# A nanobody against a DUF3263 domain-containing protein

The target is a DUF3263 domain-containing protein from Mycobacteriales.

Target sequence: MDTHAGSKLDEMVDFEAKWYRLGGGPSDEIHDRFGMSDRTFFTELNDLMSDGAKFGEIAPEELAVMRAVIRRRLWLAR

Starting nanobody, numbered sequentially along the chain: QVQLQESGGGLVQAGGSLRLSCAASGNTFGIEAMGWYRQAPGKEREFVASIYLDGITYYADSVKGRFTISRDNAKNTVYLQMNSLKPEDTAVYYCAVFKREGGSSGSFKFYWGQGTQVTVSS

The two are predicted to dock like this:
Amino acid sequence: MDTHAGSKLDEMVDFEAKWYRLGGGPSDEIHDRFGMSDRTFFTELNDLMSDGAKFGEIAPEELAVMRAVIRRRLWLAR
Amino acid sequence: QVQLQESGGGLVQAGGSLRLSCAASGNTFGIEAMGWYRQAPGKEREFVASIYLDGITYYADSVKGRFTISRDNAKNTVYLQMNSLKPEDTAVYYCAVFKREGGSSGSFKFYWGQGTQVTVSS
């Protein structure tokens, strides 16, 4: 059963799905839409990537790109 | 500040080919990826293709096998070879650059070109 936290994570996934193929979500849009820092946003997405279930419609090779982008953004946001 | 100059658009018959170019100038330090989006009238801007600094590429499903993205890092220029063009490919094509900005915290911004029209007639 989805919660408000689950719905917010779904929105974050949908948002990042539009951007990961060219570098990931722009920092100002992440802040404006989600009220989050890059660090917080990409930490939550990185944790979600461990489950795989939330990304079920994305092909494995596209998930690898998305995962790499998320990890890179986390490293740059430290 | 990054300035983007697109070229290569035009009118072509279905089945034809075009090659788009986009040159980045100004403060190009920190560019992580370059690519193309497109927008048809009445539709949202959509992703077409991208190429990262390390050479990894990605394509929208609708263009895979027909379009090829490449780059010349020395010239900060990205190219889109568009083959087997269809009327559905008709759109304004926008060059996009994903760039790391700022100091130790770093933020990431997109820079957009003004667009170049591609029209594919049947």

The structures and effects described here come from a computational model: they are plausible, but none has been checked by experiment.

## Sites across the binder's CDRs

The first variant combines Y58K in CDR2 with F108K in CDR3. The starting nanobody, our initial reference, has no reliable pose, so neither aromatic has known partners. The pair is predicted to impair binding. The lysines also leave the placement uncertain, so contacts offer no explanation.

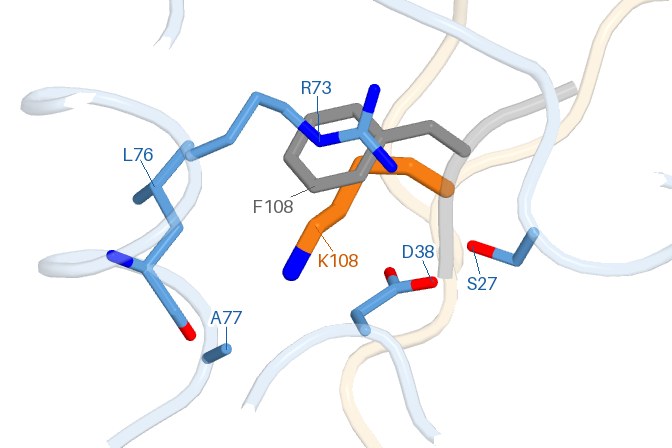
F108K near target S27, D38, R73 and L76, with the old side chain gray, the new one orange and target residues blue. Only one of the repeated predictions is pictured each time, with dashes for its possible hydrogen bonds; only those that persist from model to model count as bonds in the text.

S50D in CDR2 and S105Y in CDR3 replace serines whose contacts are equally unknown. The calculation disfavors this variant, and again no dependable pose emerges.

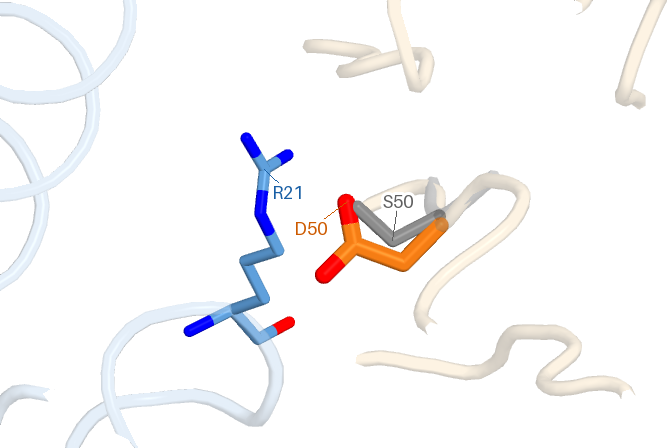
S50D beside target R21, with the old binder laid onto the new pose.

Next, Y58E puts an acid in CDR2 while F98Y adds a hydroxyl in CDR3, both at sites without assignable partners. Binding is predicted to diminish. With the complex still ill defined, neither swap can be singled out.

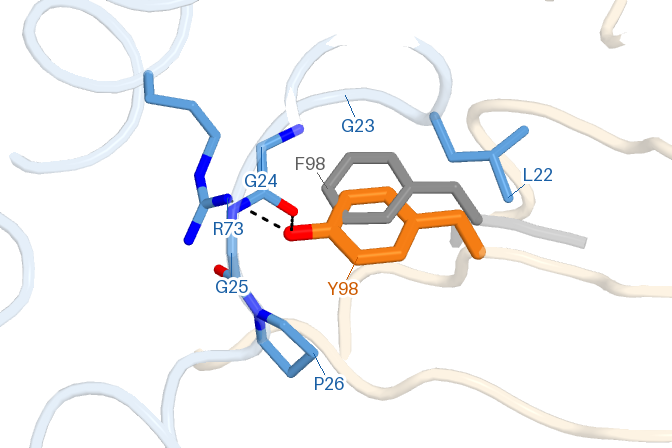
F98Y with the target's L22–P26 stretch and R73.

A33K replaces a CDR1 alanine, its surroundings also unknown, with a long, charged side chain. This is disfavored by the calculation, and the pose remains unsettled.

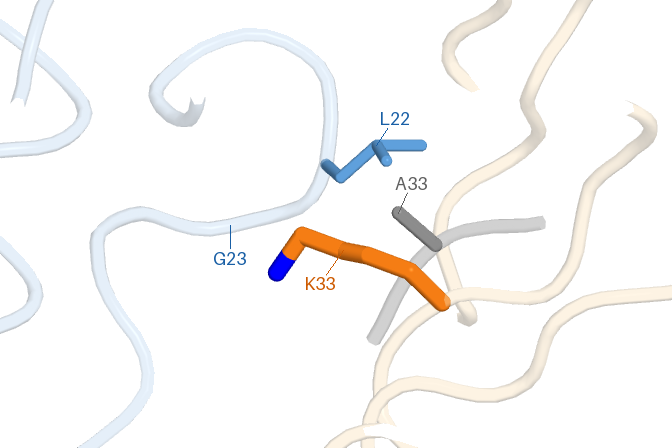
A33K near target L22 and G23.

## The base of CDR3

F110L exchanges a ring with no established contacts for a smaller aliphatic group. It is predicted to improve binding and becomes the reference. The nanobody now docks in a credible pose, with L110 against target W19 and P26. Leucine probably fits this hydrophobic patch more comfortably than a rigid phenyl ring does.

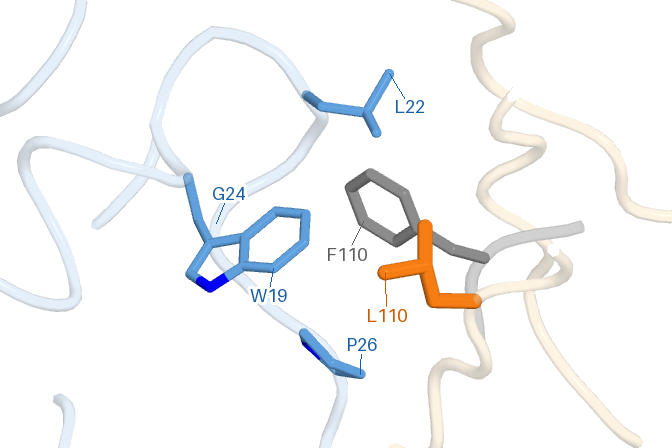
F110L among target W19, L22, G24 and P26.

A96F and F108K follow together. Binder A96 only grazes target L22, whereas F108 rests on R73 and L76 and hydrogen bonds to S27 through its backbone. The calculation strongly disfavors the pair, and the defined pose is lost. A ring at 96 may crowd the interface, or a lysine at 108 may be repelled by target R73.

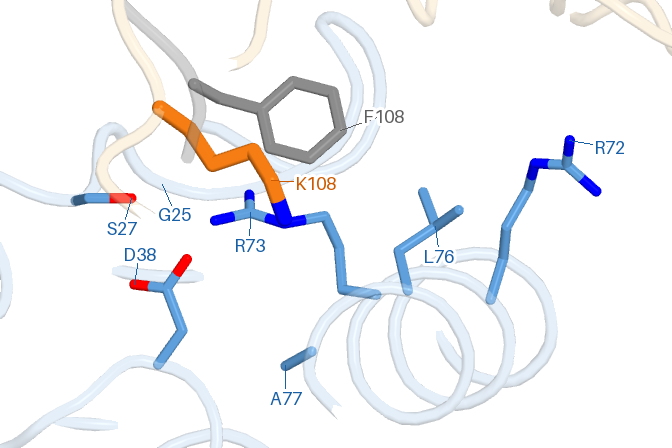
F108K with nearby target residues, including S27, R73 and L76.

## CDR2 and its surroundings

L53W and Y58N are made on the F110L reference. Binder L53 has no consistent partner, while Y58 lies against target R21 and V65. The variant is predicted to boost binding greatly, and both swaps are carried forward.

W53 now packs against target R72, plausibly because an indole offers a broad face for arginine. N58 stays against R21 and adds a hydrogen bond to its backbone. Nearby, binder Y52 gives up a hydrogen bond to the G23 backbone but gains V65 and V69, and binder A33 meets L22. The whole region seems to reseat, and this variant alone cannot divide the credit.

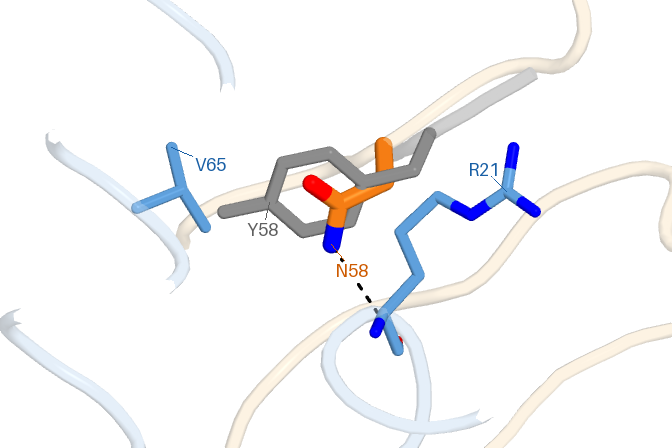
Y58N beside target R21 and V65.

Y52I comes paired with the CDR3 swap S107H. Binder Y52 hydrogen bonds to the target's Y20 backbone and contacts R21, V65 and V69, while S107 just brushes S27. Predicted binding is essentially unchanged, so the reference stands.

I52 touches only L22, but binder W53 picks up A68 and V69, and I56 picks up V65. H107 leans on S27 and hydrogen bonds to D28, while binder R100 loses its bond to the L76 backbone. Gains and losses may simply cancel.

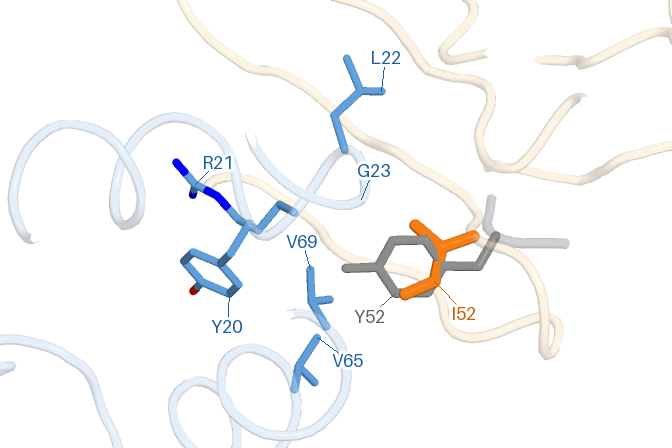
Y52I with target Y20–G23, V65 and V69.

## Around target L22 and R72

A33I enlarges the binder alanine that sits against target L22. Binding is predicted to diminish sharply. Isoleucine still touches L22, but binder Y52 loses its Y20 hydrogen bond and its packing on R21 and V65. Binder D61 also approaches the like-charged target E62. The extra bulk likely pushes CDR2 out of position.

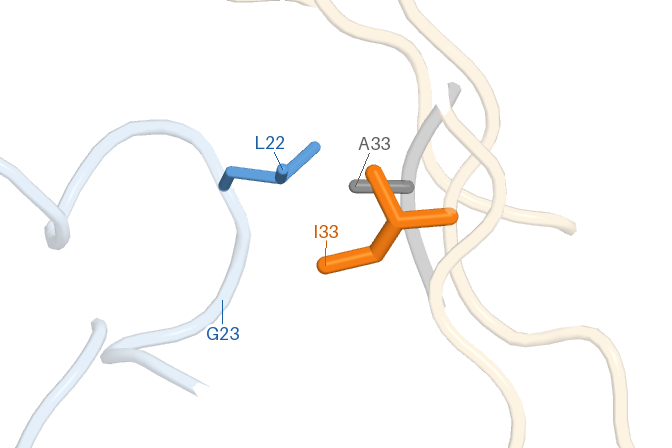
A33I next to target L22 and G23.

L110V shortens a binder side chain that, in this reference, contacts target W19, L22 and P26. The calculation is about indifferent, and leucine stays. Valine reaches the same residues, suggesting that either aliphatic group will serve. Binder D61 nears target E62 here too, so that approach alone is unlikely to explain the A33I result.

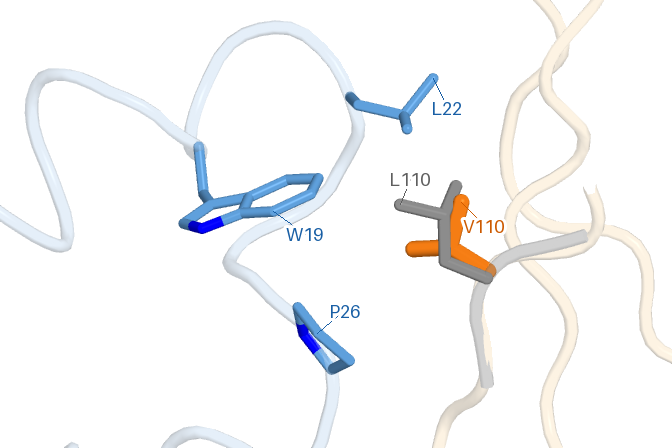
L110V against target W19, L22 and P26.

G35Y and F98V add bulk in CDR1 and remove it from CDR3. Binder G35 scarcely reaches target L22, and F98 spans L22, G23, G25, P26 and R73. Together the swaps are predicted to impair binding severely, and no reliable pose survives. Tyrosine may take up room that L22 needs, valine may be too short, or both.

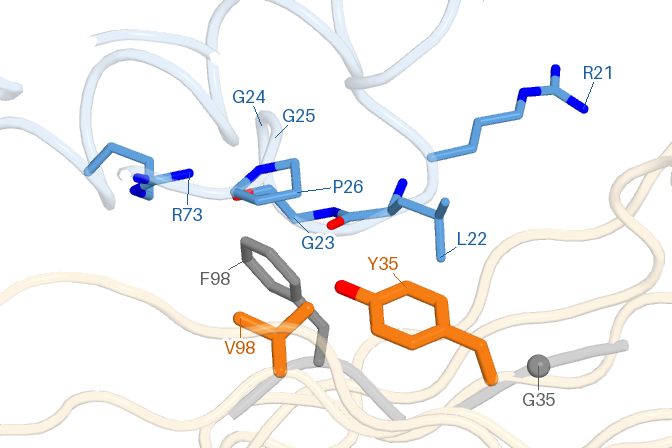
F98V and G35Y around the target's R21–P26 loop and R73.

W53Q replaces the binder indole lying on target R72 with a polar amide. This swap is heavily disfavored by the calculation. Q53 finds no lasting partner, and binder Y52 loses V65 and V69. Those Y52 contacts first appeared when W53 arrived, so the tryptophan probably both engages R72 and holds its neighbor against the target helix.

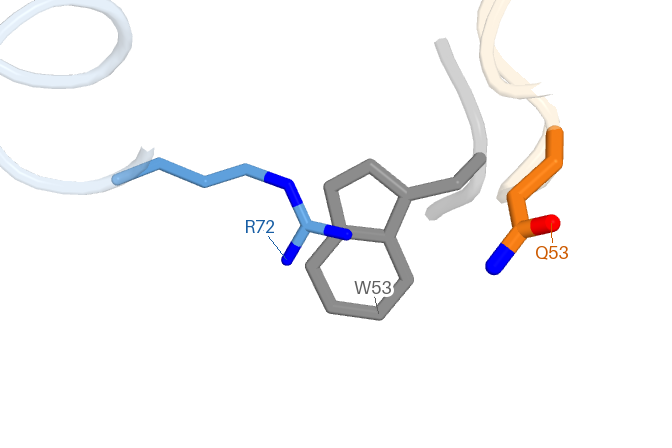
W53Q beside target R72.

## The target's glycine-rich loop and neighboring helix

F98M puts a flexible chain in place of the binder ring that covers target L22, G23, G25, P26 and R73. Binding is predicted to improve, and this variant becomes the reference. M98 keeps only L22 and P26, while binder Y52 gains G23. The reduced contact does not itself explain the gain, but methionine may mold to the loop better than a ring can.

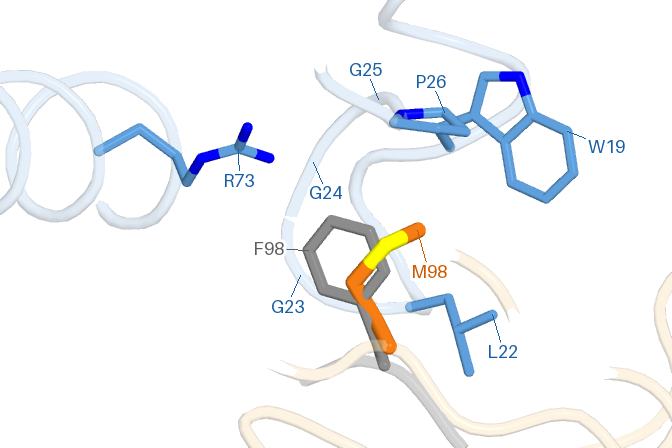
F98M with target W19, L22–P26 and R73.

A33L changes the binder alanine against target L22 to a residue that branches farther out than isoleucine. It is predicted to diminish binding substantially. The L22 contact persists and binder M98 gains G25, but Y52 loses its Y20 hydrogen bond and R21 packing, and binder E32 no longer packs on R72. The resemblance to A33I suggests that size is the problem, wherever the branch falls.

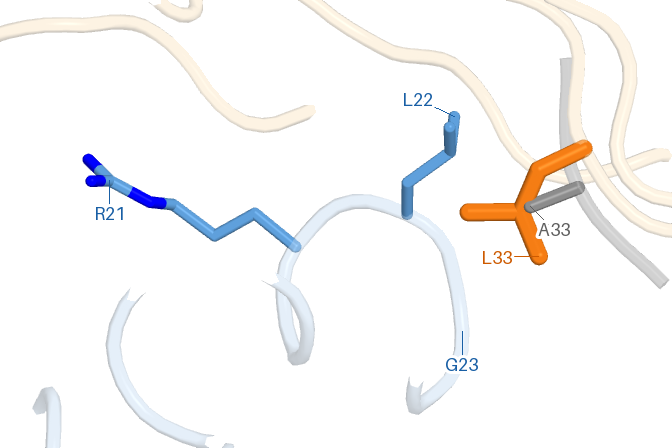
A33L near target R21, L22 and G23.

F108V and L110F move a ring along CDR3. Binder F108 contacts target R73 and L76 and hydrogen bonds to S27, while L110 covers W19 and P26. The calculation disfavors the combination by a wide margin.

V108 retains R73 and the S27 bonds, which need only its backbone, but loses L76. F110 adds L22, as does binder S50, while M98 shifts from L22 to G23. Binder E32 and Y52 lose packing on R72 and V65, respectively, and binder R100 nears the like-charged R72. Crowding at 110 would fit the earlier F110L result, though the shortened 108 may also contribute.

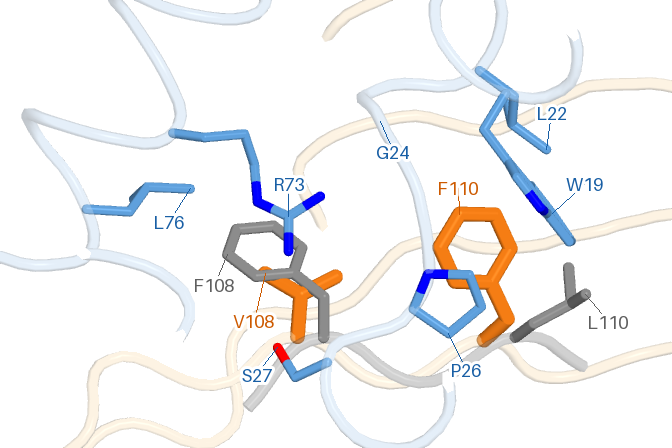
F108V and L110F with target W19, L22, P26, S27, R73 and L76.

W53M and M98V alter the binder's contact with target R72 and its contact with L22 and P26. A large drop in binding is predicted. M53, like leucine and glutamine before it, has no stable partner, and V98 keeps only L22. Binder Y52 regains its G23 backbone bond but leaves V65, E32 stops packing on R72, and R100 loses its L76 bond. Given W53Q, removing the indole could account for much of this, although valine's share is unresolved.

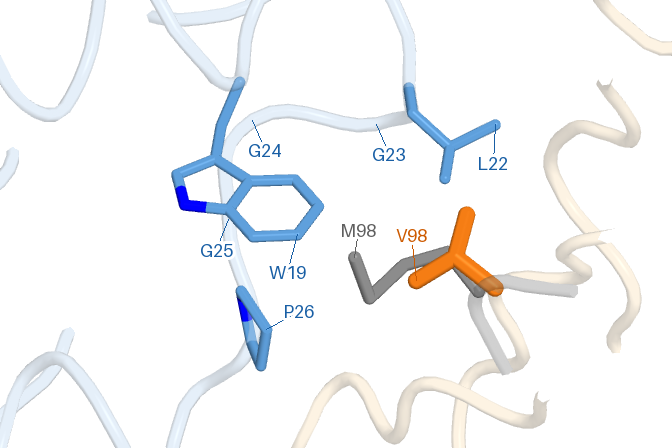
M98V with target W19 and L22–P26.

## What the target wants

The best design carries L53W, Y58N, F98M and F110L. It has a confidently modelled interface and is predicted to bind far better than the start.

Final sequence: QVQLQESGGGLVQAGGSLRLSCAASGNTFGIEAMGWYRQAPGKEREFVASIYWDGITNYADSVKGRFTISRDNAKNTVYLQMNSLKPEDTAVYYCAVMKREGGSSGSFKLYWGQGTQVTVSS

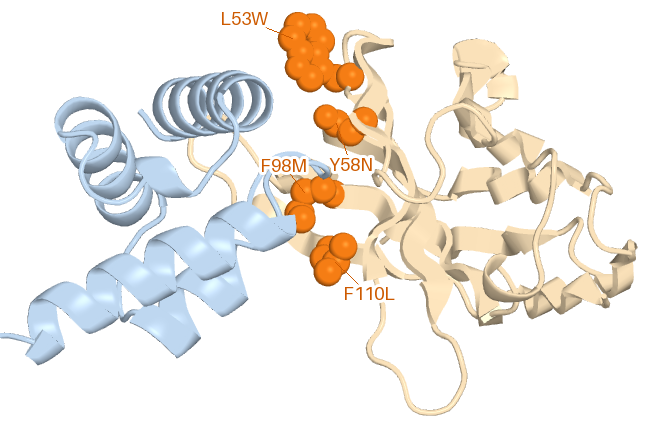
The final complex, target pale blue and binder pale orange, with side chains changed from the start as orange spheres.

The predictions favor a binder that wraps the target's W19–S27 segment without crowding it. Around target L22 and P26, that means alanine at binder 33, flexible methionine at 98, and leucine or valine at 110, which also meets W19. Binder Y37 completes the packing on L22.

Target R72 is best served by tryptophan at binder 53, with E32 supplying a salt bridge. Binder F47 and N58 flank target R21, while S50 and Y52 hydrogen bond to the backbone of R21 and Y20, respectively. Y52 also reaches V65 and V69, though it is replaceable alongside S107H. Binder F108 and R100 hold target L76, and the backbone of F108 pairs with S27.

The calculation argues most clearly against enlarging binder 33, removing the indole at 53, or keeping phenylalanine at 110. Bulk at 35 or 96, valine at 98, and lysine or valine at 108 also look unfavorable, but each appears only alongside another swap.